Shaping a minibinder against antibiotic biosynthesis monooxygenase

A histidine projects from a helix of the target, antibiotic biosynthesis monooxygenase from Actinomycetes, offering a ring that can both pack and hydrogen-bond. Around it lie nonpolar side chains, charged groups and a loop leading into a strand. A 91-residue minibinder is modelled against this site.

Target sequence: MIHLYLHACVLPGRRADLERFLVEARPVYEEPDGVSVRLQWSLDDPDAFVEIMDYPDDASYRRDQLRVESDPRMRALLARWHDLLASGPVVTVFEDVPIDPSAR

Starting binder sequence: MSEDARRRVVDRIAELLRESGYREMDIEPEDLRPDPKNDAYWTHFYVDGRYAQVDIPRKPEGELIYYDVTVKWFDEPGQPPLYVFEVVEPR

The two are predicted to dock like this:
């Protein structure tokens, strides 16, 4: 599974606005099979968050990158998301590594 | 960041993109948003329909302010940036 982590801060007082935005955006973000979005607030900085996009595999992740560019709904959502931010987002991407004991 | 420095940053980005063969970019000096927590400026913009990010830390040193400009594709973390350059103005 592939996880994209978007680290940013909201403008002061905009936590609830981000939560409402994601309730509205979630059905559009999650339209491709197996794609999910999660939101996590920092316990250290009340305006800091991580938005997490989960993808079943690399192909799903690559298709969603193209969808961001080609789907007018995604462009509109990104513009609204951008307007809530105080800081330039930092984007990282990770792949799950199975941690299984050896079969005996 | 002064209006002149903002213009110089955006003009340089456009120049580099055109030299690389890109044709349409939607970035203006007023689009550069302050990030006071990190003493920086940033925005997202489109380049021939592809989503890009610019990050501009502000580094005052002596009588000058250095703006270290990085332009990258939003969707390619871990890849080298498209462009890195510097704009300098008096403090």
């Amino acid at each position: 599974m592939i996880h994209l982590y978007l680290h940013a801060c909201v403008l002061p007082g905009r936590r609830a606005d981000l939560e409402r935005f994601l309730v509205e955006a979630r059905p559009v973000y999650e339209e491709p099979d197996g794609v999910s979005v999660r939101l996590q607030w920092s316990l250290d900085d009340p305006d800091a968050f991580v938005e997490i996009m989960d993808y079943p595999d690399d192909a799903s992740y690559r298709r969603d990158q193209l969808r961001v560019e080609s789907d007018p709904r995604m462009r509109a959502l990104l513009a609204r998301w951008h307007d809530l931010l105080a800081s330039g987002p930092v984007v990282t991407v990770f792949e799950d590594v199975p941690i299984d004991p050896s079969a005996r | 960041m002064s209006e002149d420095a903002r213009r110089r940053v955006v003009d340089r980005i456009a120049e580099l993109l055109r030299e690389s063969g890109y044709r349409e970019m939607d970035i203006e000096p007023e689009d550069l948003r302050p990030d006071p927590k990190n003493d920086a400026y940033w925005t997202h913009f489109y380049v021939d329909g592809r989503y890009a990010q610019v990050d501009i830390p502000r580094k005052p040193e002596g009588e000058l302010i250095y703006y270290d400009v990085t332009v990258k594709w939003f969707d390619e973390p871990g890849q080298p940036p498209l462009y890195v350059f510097e704009v300098v103005e008096p403090r």

However plausible, the structures and binding effects described here are computed, not measured. Each step mutates the parent, meaning the best binder so far.

Step 1. Q: Binder R33, on the first strand, lies against that histidine, target H82, and hydrogen-bonds to its ring and to the backbone of target H82 and L85. What does R33K do? A: It is predicted to impair binding, and the parent stays. The variant cannot be placed reliably on the target. Lysine keeps the charge but may not reproduce the spread of hydrogen bonds that arginine makes.

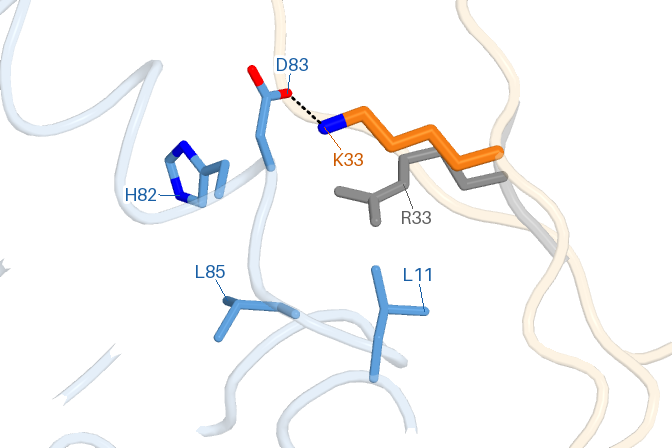
R33K is shown with the old side chain in gray, the new one in orange, and target L11, H82, D83 and L85 in blue. Dashes in these pictures mark polar contacts in a single prediction; some don't hold up in repeat predictions, and the text doesn't count them.

Step 2. Q: Binder H44, on the second strand, rests against target H82 and P89. How does H44L fare? A: The mutation is expected to hurt binding badly and is dropped. Leucine replaces a polar ring with a branched hydrocarbon, but without a dependable model of the complex, the cause of the loss is unclear.

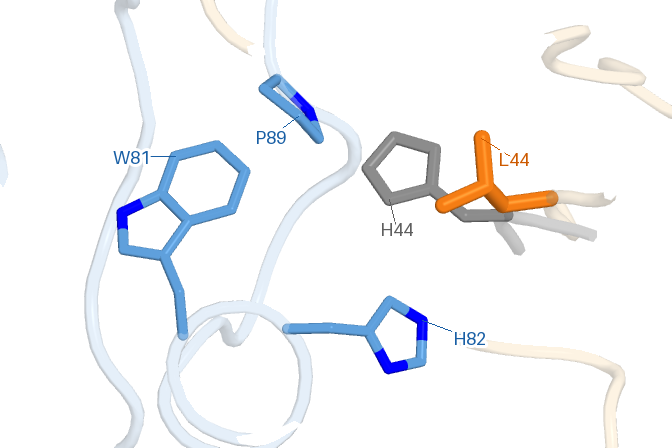
H44L is overlaid on the parent's pose beside target W81, H82 and P89.

Step 3. Q: On the third strand, binder Y51 contacts target L78. What follows from Y51V? A: Predicted binding is greatly impaired, so the parent stands. No trustworthy bound arrangement emerges. This particular parent may depend on tyrosine's longer reach, though no contacts are available to confirm that.

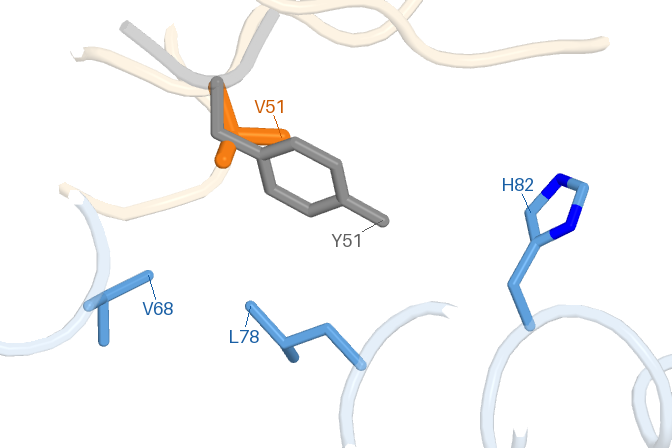
Y51V is superimposed on the parent's pose near target V68, L78 and H82.

Step 4. Q: Binder F74 reaches from a loop to target L6, W81 and V91. What is the effect of F74L? A: It is predicted to impair binding severely, and F74 stays. The variant's position is uncertain. Leucine is also nonpolar, but it probably covers this hydrophobic patch less well than a broad aromatic ring.

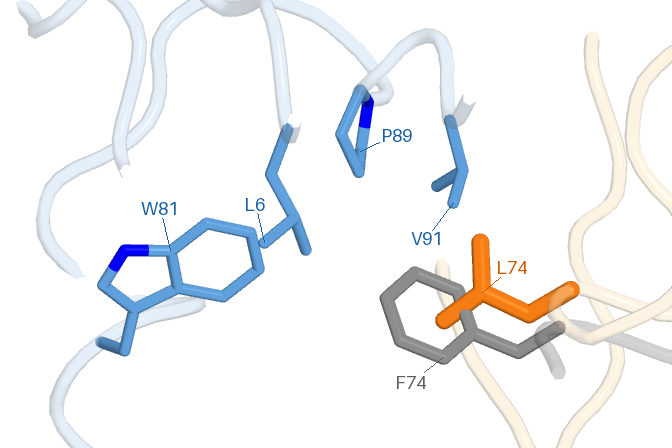
F74L appears with target L6, W81, P89 and V91.

Step 5. Q: Binder R33 hydrogen-bonds to target H82 and the backbone of L85. What happens with R33L? A: Leucine is expected to hurt binding greatly and is not kept. The model finds no convincing placement. A hydrocarbon side chain cannot donate hydrogen bonds, which would plausibly leave the target's backbone carbonyls without a partner.

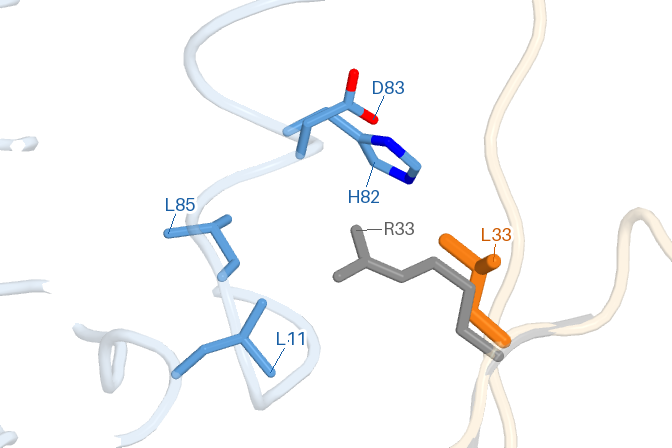
R33L is laid over the parent's pose with target L11, H82, D83 and L85.

Step 6. Q: Besides its hydrogen bonds, binder R33 presses against target H82. How does R33W compare? A: A large impairment of binding is predicted, leaving the parent unchanged. The new contacts are unresolved. Tryptophan has a ring NH, but it is rigid and uncharged, and may be unable to aim that donor at the target backbone.

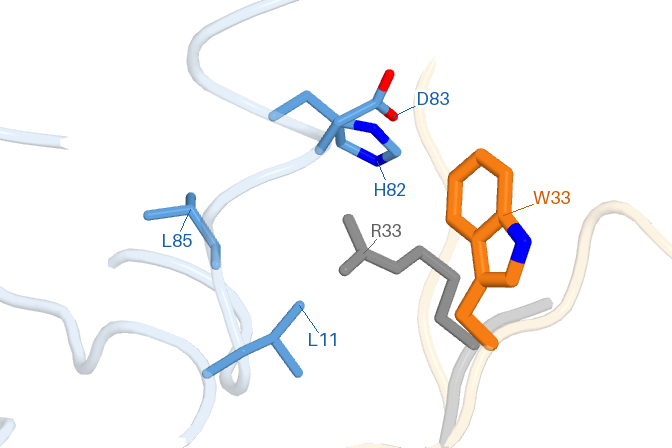
R33W is set on the parent's pose among target L11, H82, D83 and L85.

Step 7. Q: What if binder H44, which touches target H82 and P89, undergoes H44R? A: This is expected to hurt binding sharply, and the parent is retained. There is no reliable pose to inspect, but a long, charged side chain may be costly to bury against these rings.

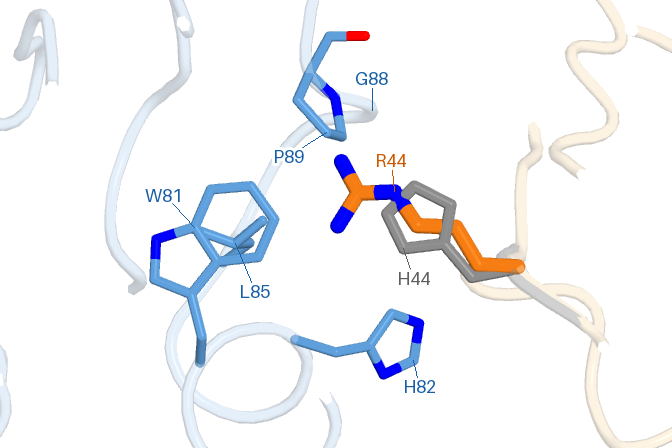
H44R is overlaid on the parent's pose with target W81, H82, L85, G88 and P89.

Step 8. Q: Binder Q53, on the third strand, lies against target P89 and hydrogen-bonds to its backbone. What does Q53N bring? A: Binding is predicted to be impaired, so Q53 remains. The bound geometry is in doubt. Asparagine carries the same amide on a chain one carbon shorter, perhaps too short to reach the target backbone.

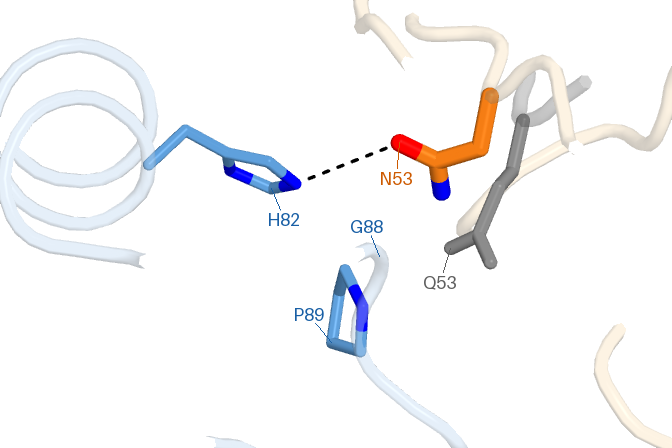
Q53N is seen beside target H82, G88 and P89.

Step 9. Q: Binder R33 bonds to target H82 and L85. Binder D75, in a loop, touches target Q65, hydrogen-bonds through its own backbone to target Y61 and Q65, and sits near target E69. What do R33K and D75L do together? A: The pair is predicted to improve binding, and both enter the parent. K33 bonds to the backbone of target H82. L75 keeps the backbone bond to target Q65 and nestles against Q65, V68 and E69. The backbone of binder Y51 gains a hydrogen bond to target E69, while binder R50 loses its salt bridge to that residue. Since R33K alone is unfavorable, D75L probably supplies the gain, replacing repulsion between negative charges with nonpolar contact.

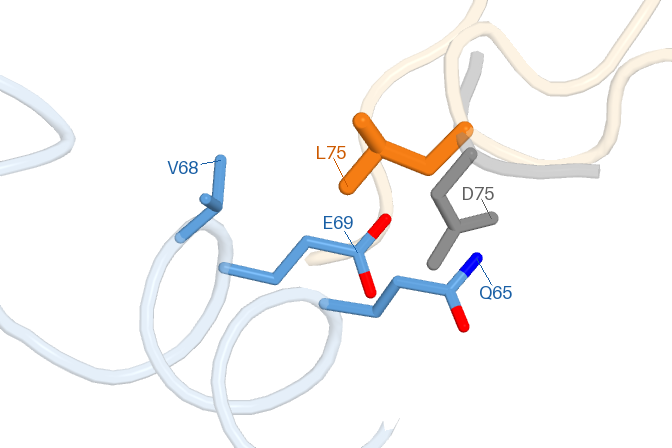
D75L is drawn with target Q65, V68 and E69.

Step 10. Q: Binder P34, on the first strand, only grazes target A86. What comes of P34H? A: It is expected to help binding and is carried forward. H34 has equally little contact with target A86, so the interface does not explain the gain. Replacing proline restores a backbone NH and might suit the strand better.

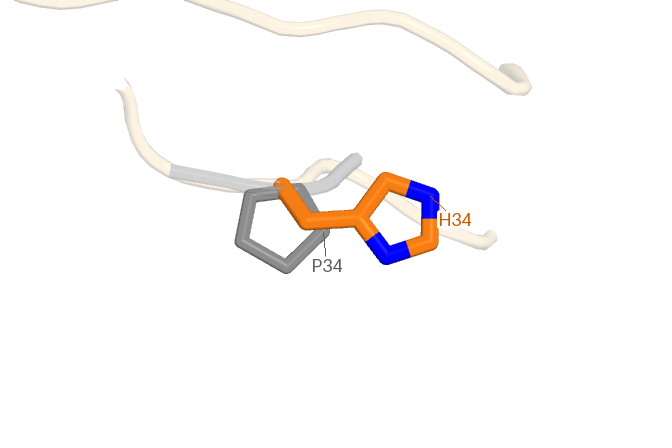
P34H is shown with no target residue near enough to draw.

Step 11. Q: Binder N38 sits in a loop, just brushing target S87. How does N38L turn out? A: The prediction is of much impaired binding, and N38 stays. L38 makes no lasting target contact, while the backbone of binder L75 gains a hydrogen bond to target Y61. These changes hardly account for the loss; asparagine may help shape the binder's own loop.

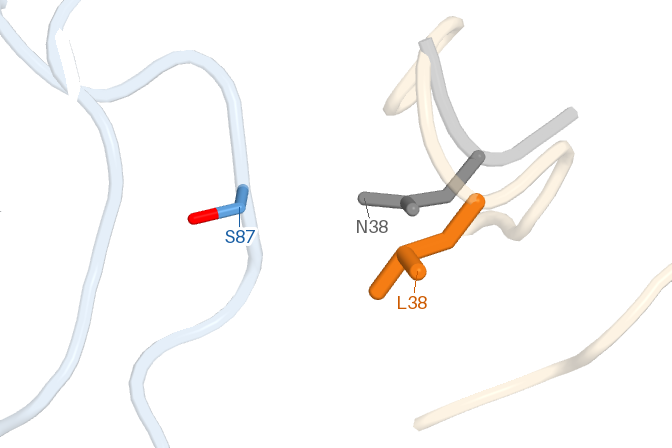
N38L appears next to target S87.

Step 12. Q: Binder Q53 now contacts target G88 and P89, still bonding to the P89 backbone. What is the result of Q53G? A: Glycine is expected to hurt binding heavily and is rejected. G53 has no consistent contact with the target. Binder K33 gains a hydrogen bond to target H82 and a salt bridge to target D83, and the backbone of binder H44 bonds to target H82. Apparently these cannot replace glutamine's reach, and glycine may also loosen the strand.

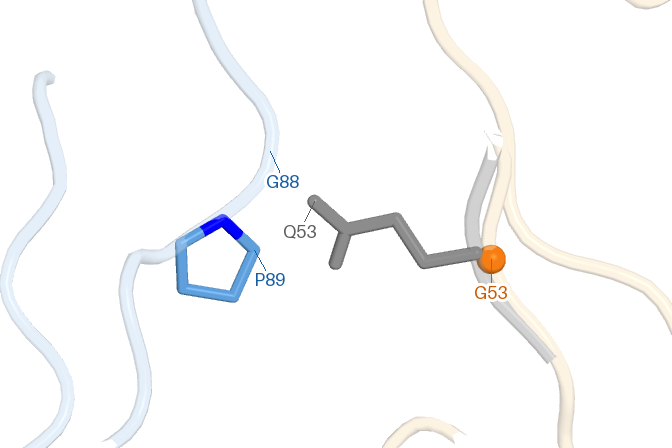
Q53G is pictured with target G88 and P89.

Step 13. Q: In the current parent, binder H44 touches target H82 and P89 and hydrogen-bonds to H82. What does H44L do here? A: It is predicted to improve binding greatly and joins the parent. L44 rests on target H82. Binder T43 and Y46 gain hydrogen bonds to target H82 and R75, respectively, and binder R50 regains its salt bridge with target E69. Leucine may let the neighboring residues settle more closely on the target. The reversal from step 2 shows that its effect depends on the mutations adopted in between.

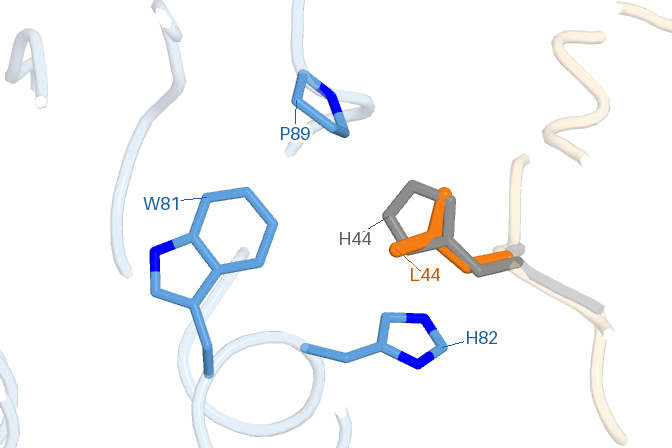
H44L is displayed alongside target W81, H82 and P89.

Step 14. Q: Binder Y51 still leans on target L78. How does Y51V fare in this parent? A: Valine is expected to help binding and is kept. V51 contacts target L78 and hydrogen-bonds through its backbone to target E69, and binder L44 now reaches target L78 too. Binder Y46 loses its bond to target R75, binder R50 its salt bridge, and binder L75 a contact with target L6. Unlike in step 3, leucine occupies binder position 44, so it may share the covering of target L78 with a compact valine.

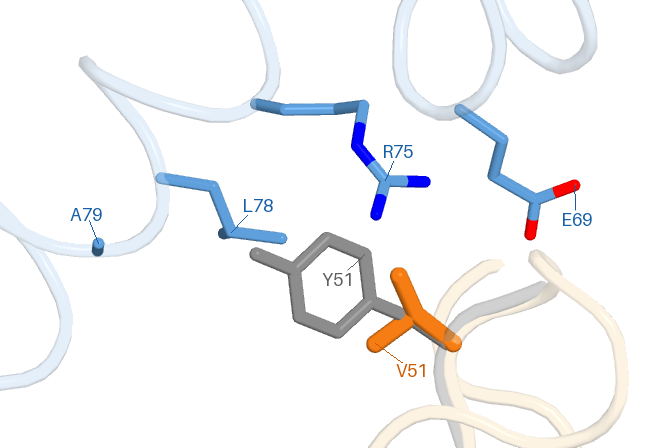
Y51V is shown among target E69, R75, L78 and A79.

Step 15. Q: Binder L44 contacts target L78 and H82, with a backbone bond to H82, while binder F74 meets target L78, W81 and P89. What follows from L44A with F74M? A: Together they are predicted to impair binding severely, and neither is adopted. A44 touches only target H82, and M74 touches target L78, W81 and H82. Binder K33 loses its packing against target H82 and its bond to the L85 backbone, and binder T43 loses its bond to target H82. Reduced nonpolar bulk may loosen the interface, but the effects of the two mutations cannot be separated.

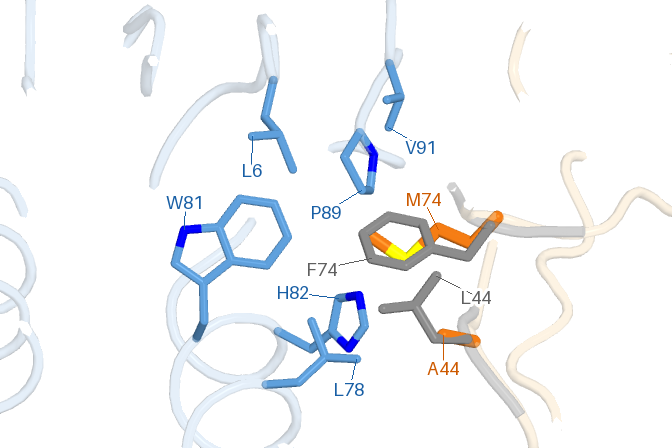
L44A and F74M appear with target L6, L78, W81, H82, P89 and V91.

Step 16. Q: With binder L44 against target L78 and H82, what does L44F change? A: Predicted binding is about the same, so the parent keeps leucine. F44 spans target L78, W81, H82 and P89, while binder F74 trades target P89 for V91. The larger ring seems to redistribute the packing without a net benefit.

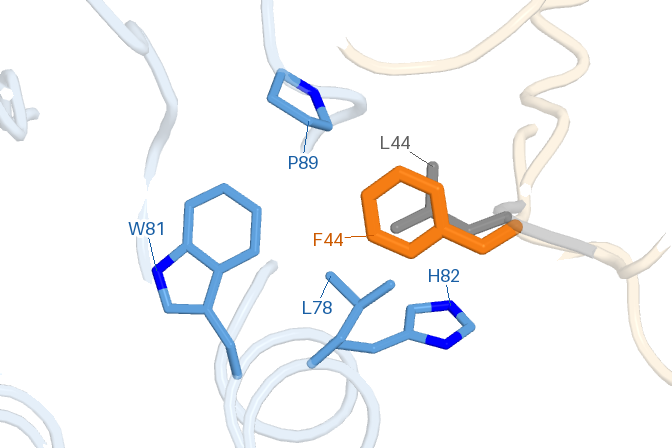
L44F is drawn beside target L78, W81, H82 and P89.

Step 17. Q: Binder P77, in a loop, lies along target V91, T92 and V93. What is the effect of P77Q? A: It is expected to leave binding essentially unchanged, and P77 stays. Q77 touches only target V93, suggesting that proline's wider contact with this strand contributes little.

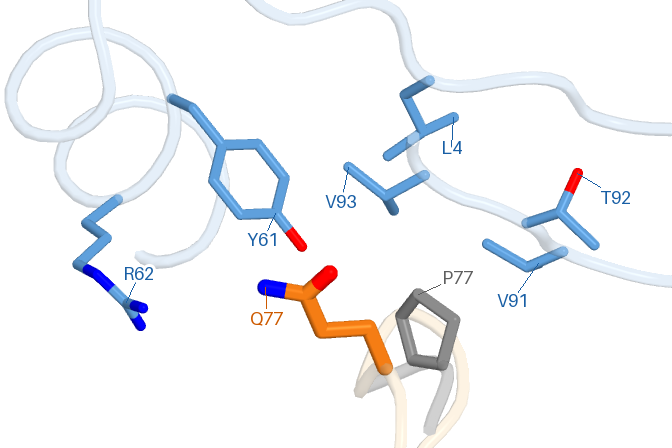
P77Q is shown with nearby target residues, including Y61, V91, T92 and V93.

The best design overall comes from step 14. It carries R33K, P34H, H44L, Y51V and D75L, and is predicted to bind far better than the start, in a confidently modelled complex.

Final binder sequence: MSEDARRRVVDRIAELLRESGYREMDIEPEDLKHDPKNDAYWTLFYVDGRVAQVDIPRKPEGELIYYDVTVKWFLEPGQPPLYVFEVVEPR

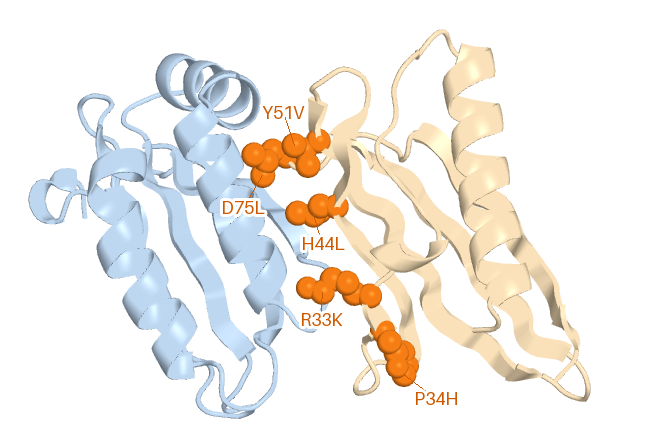
The whole final complex shows the target in pale blue and the binder in pale orange, with side chains that differ from the start as orange spheres.

The predictions favor a binder that covers target L78, W81 and H82 with nonpolar side chains and hydrogen-bonds to the nearby backbone. For packing, they favor phenylalanine at binder position 74, leucine or phenylalanine at 44, and valine at 51. L44 and V51 depend on their setting, since each is unfavorable alone in the starting binder. For backbone bonds, they favor a long, positive donor at 33, facing target H82 and L85, and glutamine at 53, reaching target P89. Leucine suits position 75, near target V68 and E69, and histidine is preferred to proline at 34. Binder W42 covers target L85 through P89, and binder K37 pairs with target D45, though neither is tested by mutation.

The predictions argue against a negative charge at binder position 75, hydrophobic replacements at 33, shorter side chains at 53, leucine at 38, and shrinking 44 and 74 together. Arginine at 44 and leucine at 74 are also disfavored, at least in the starting binder.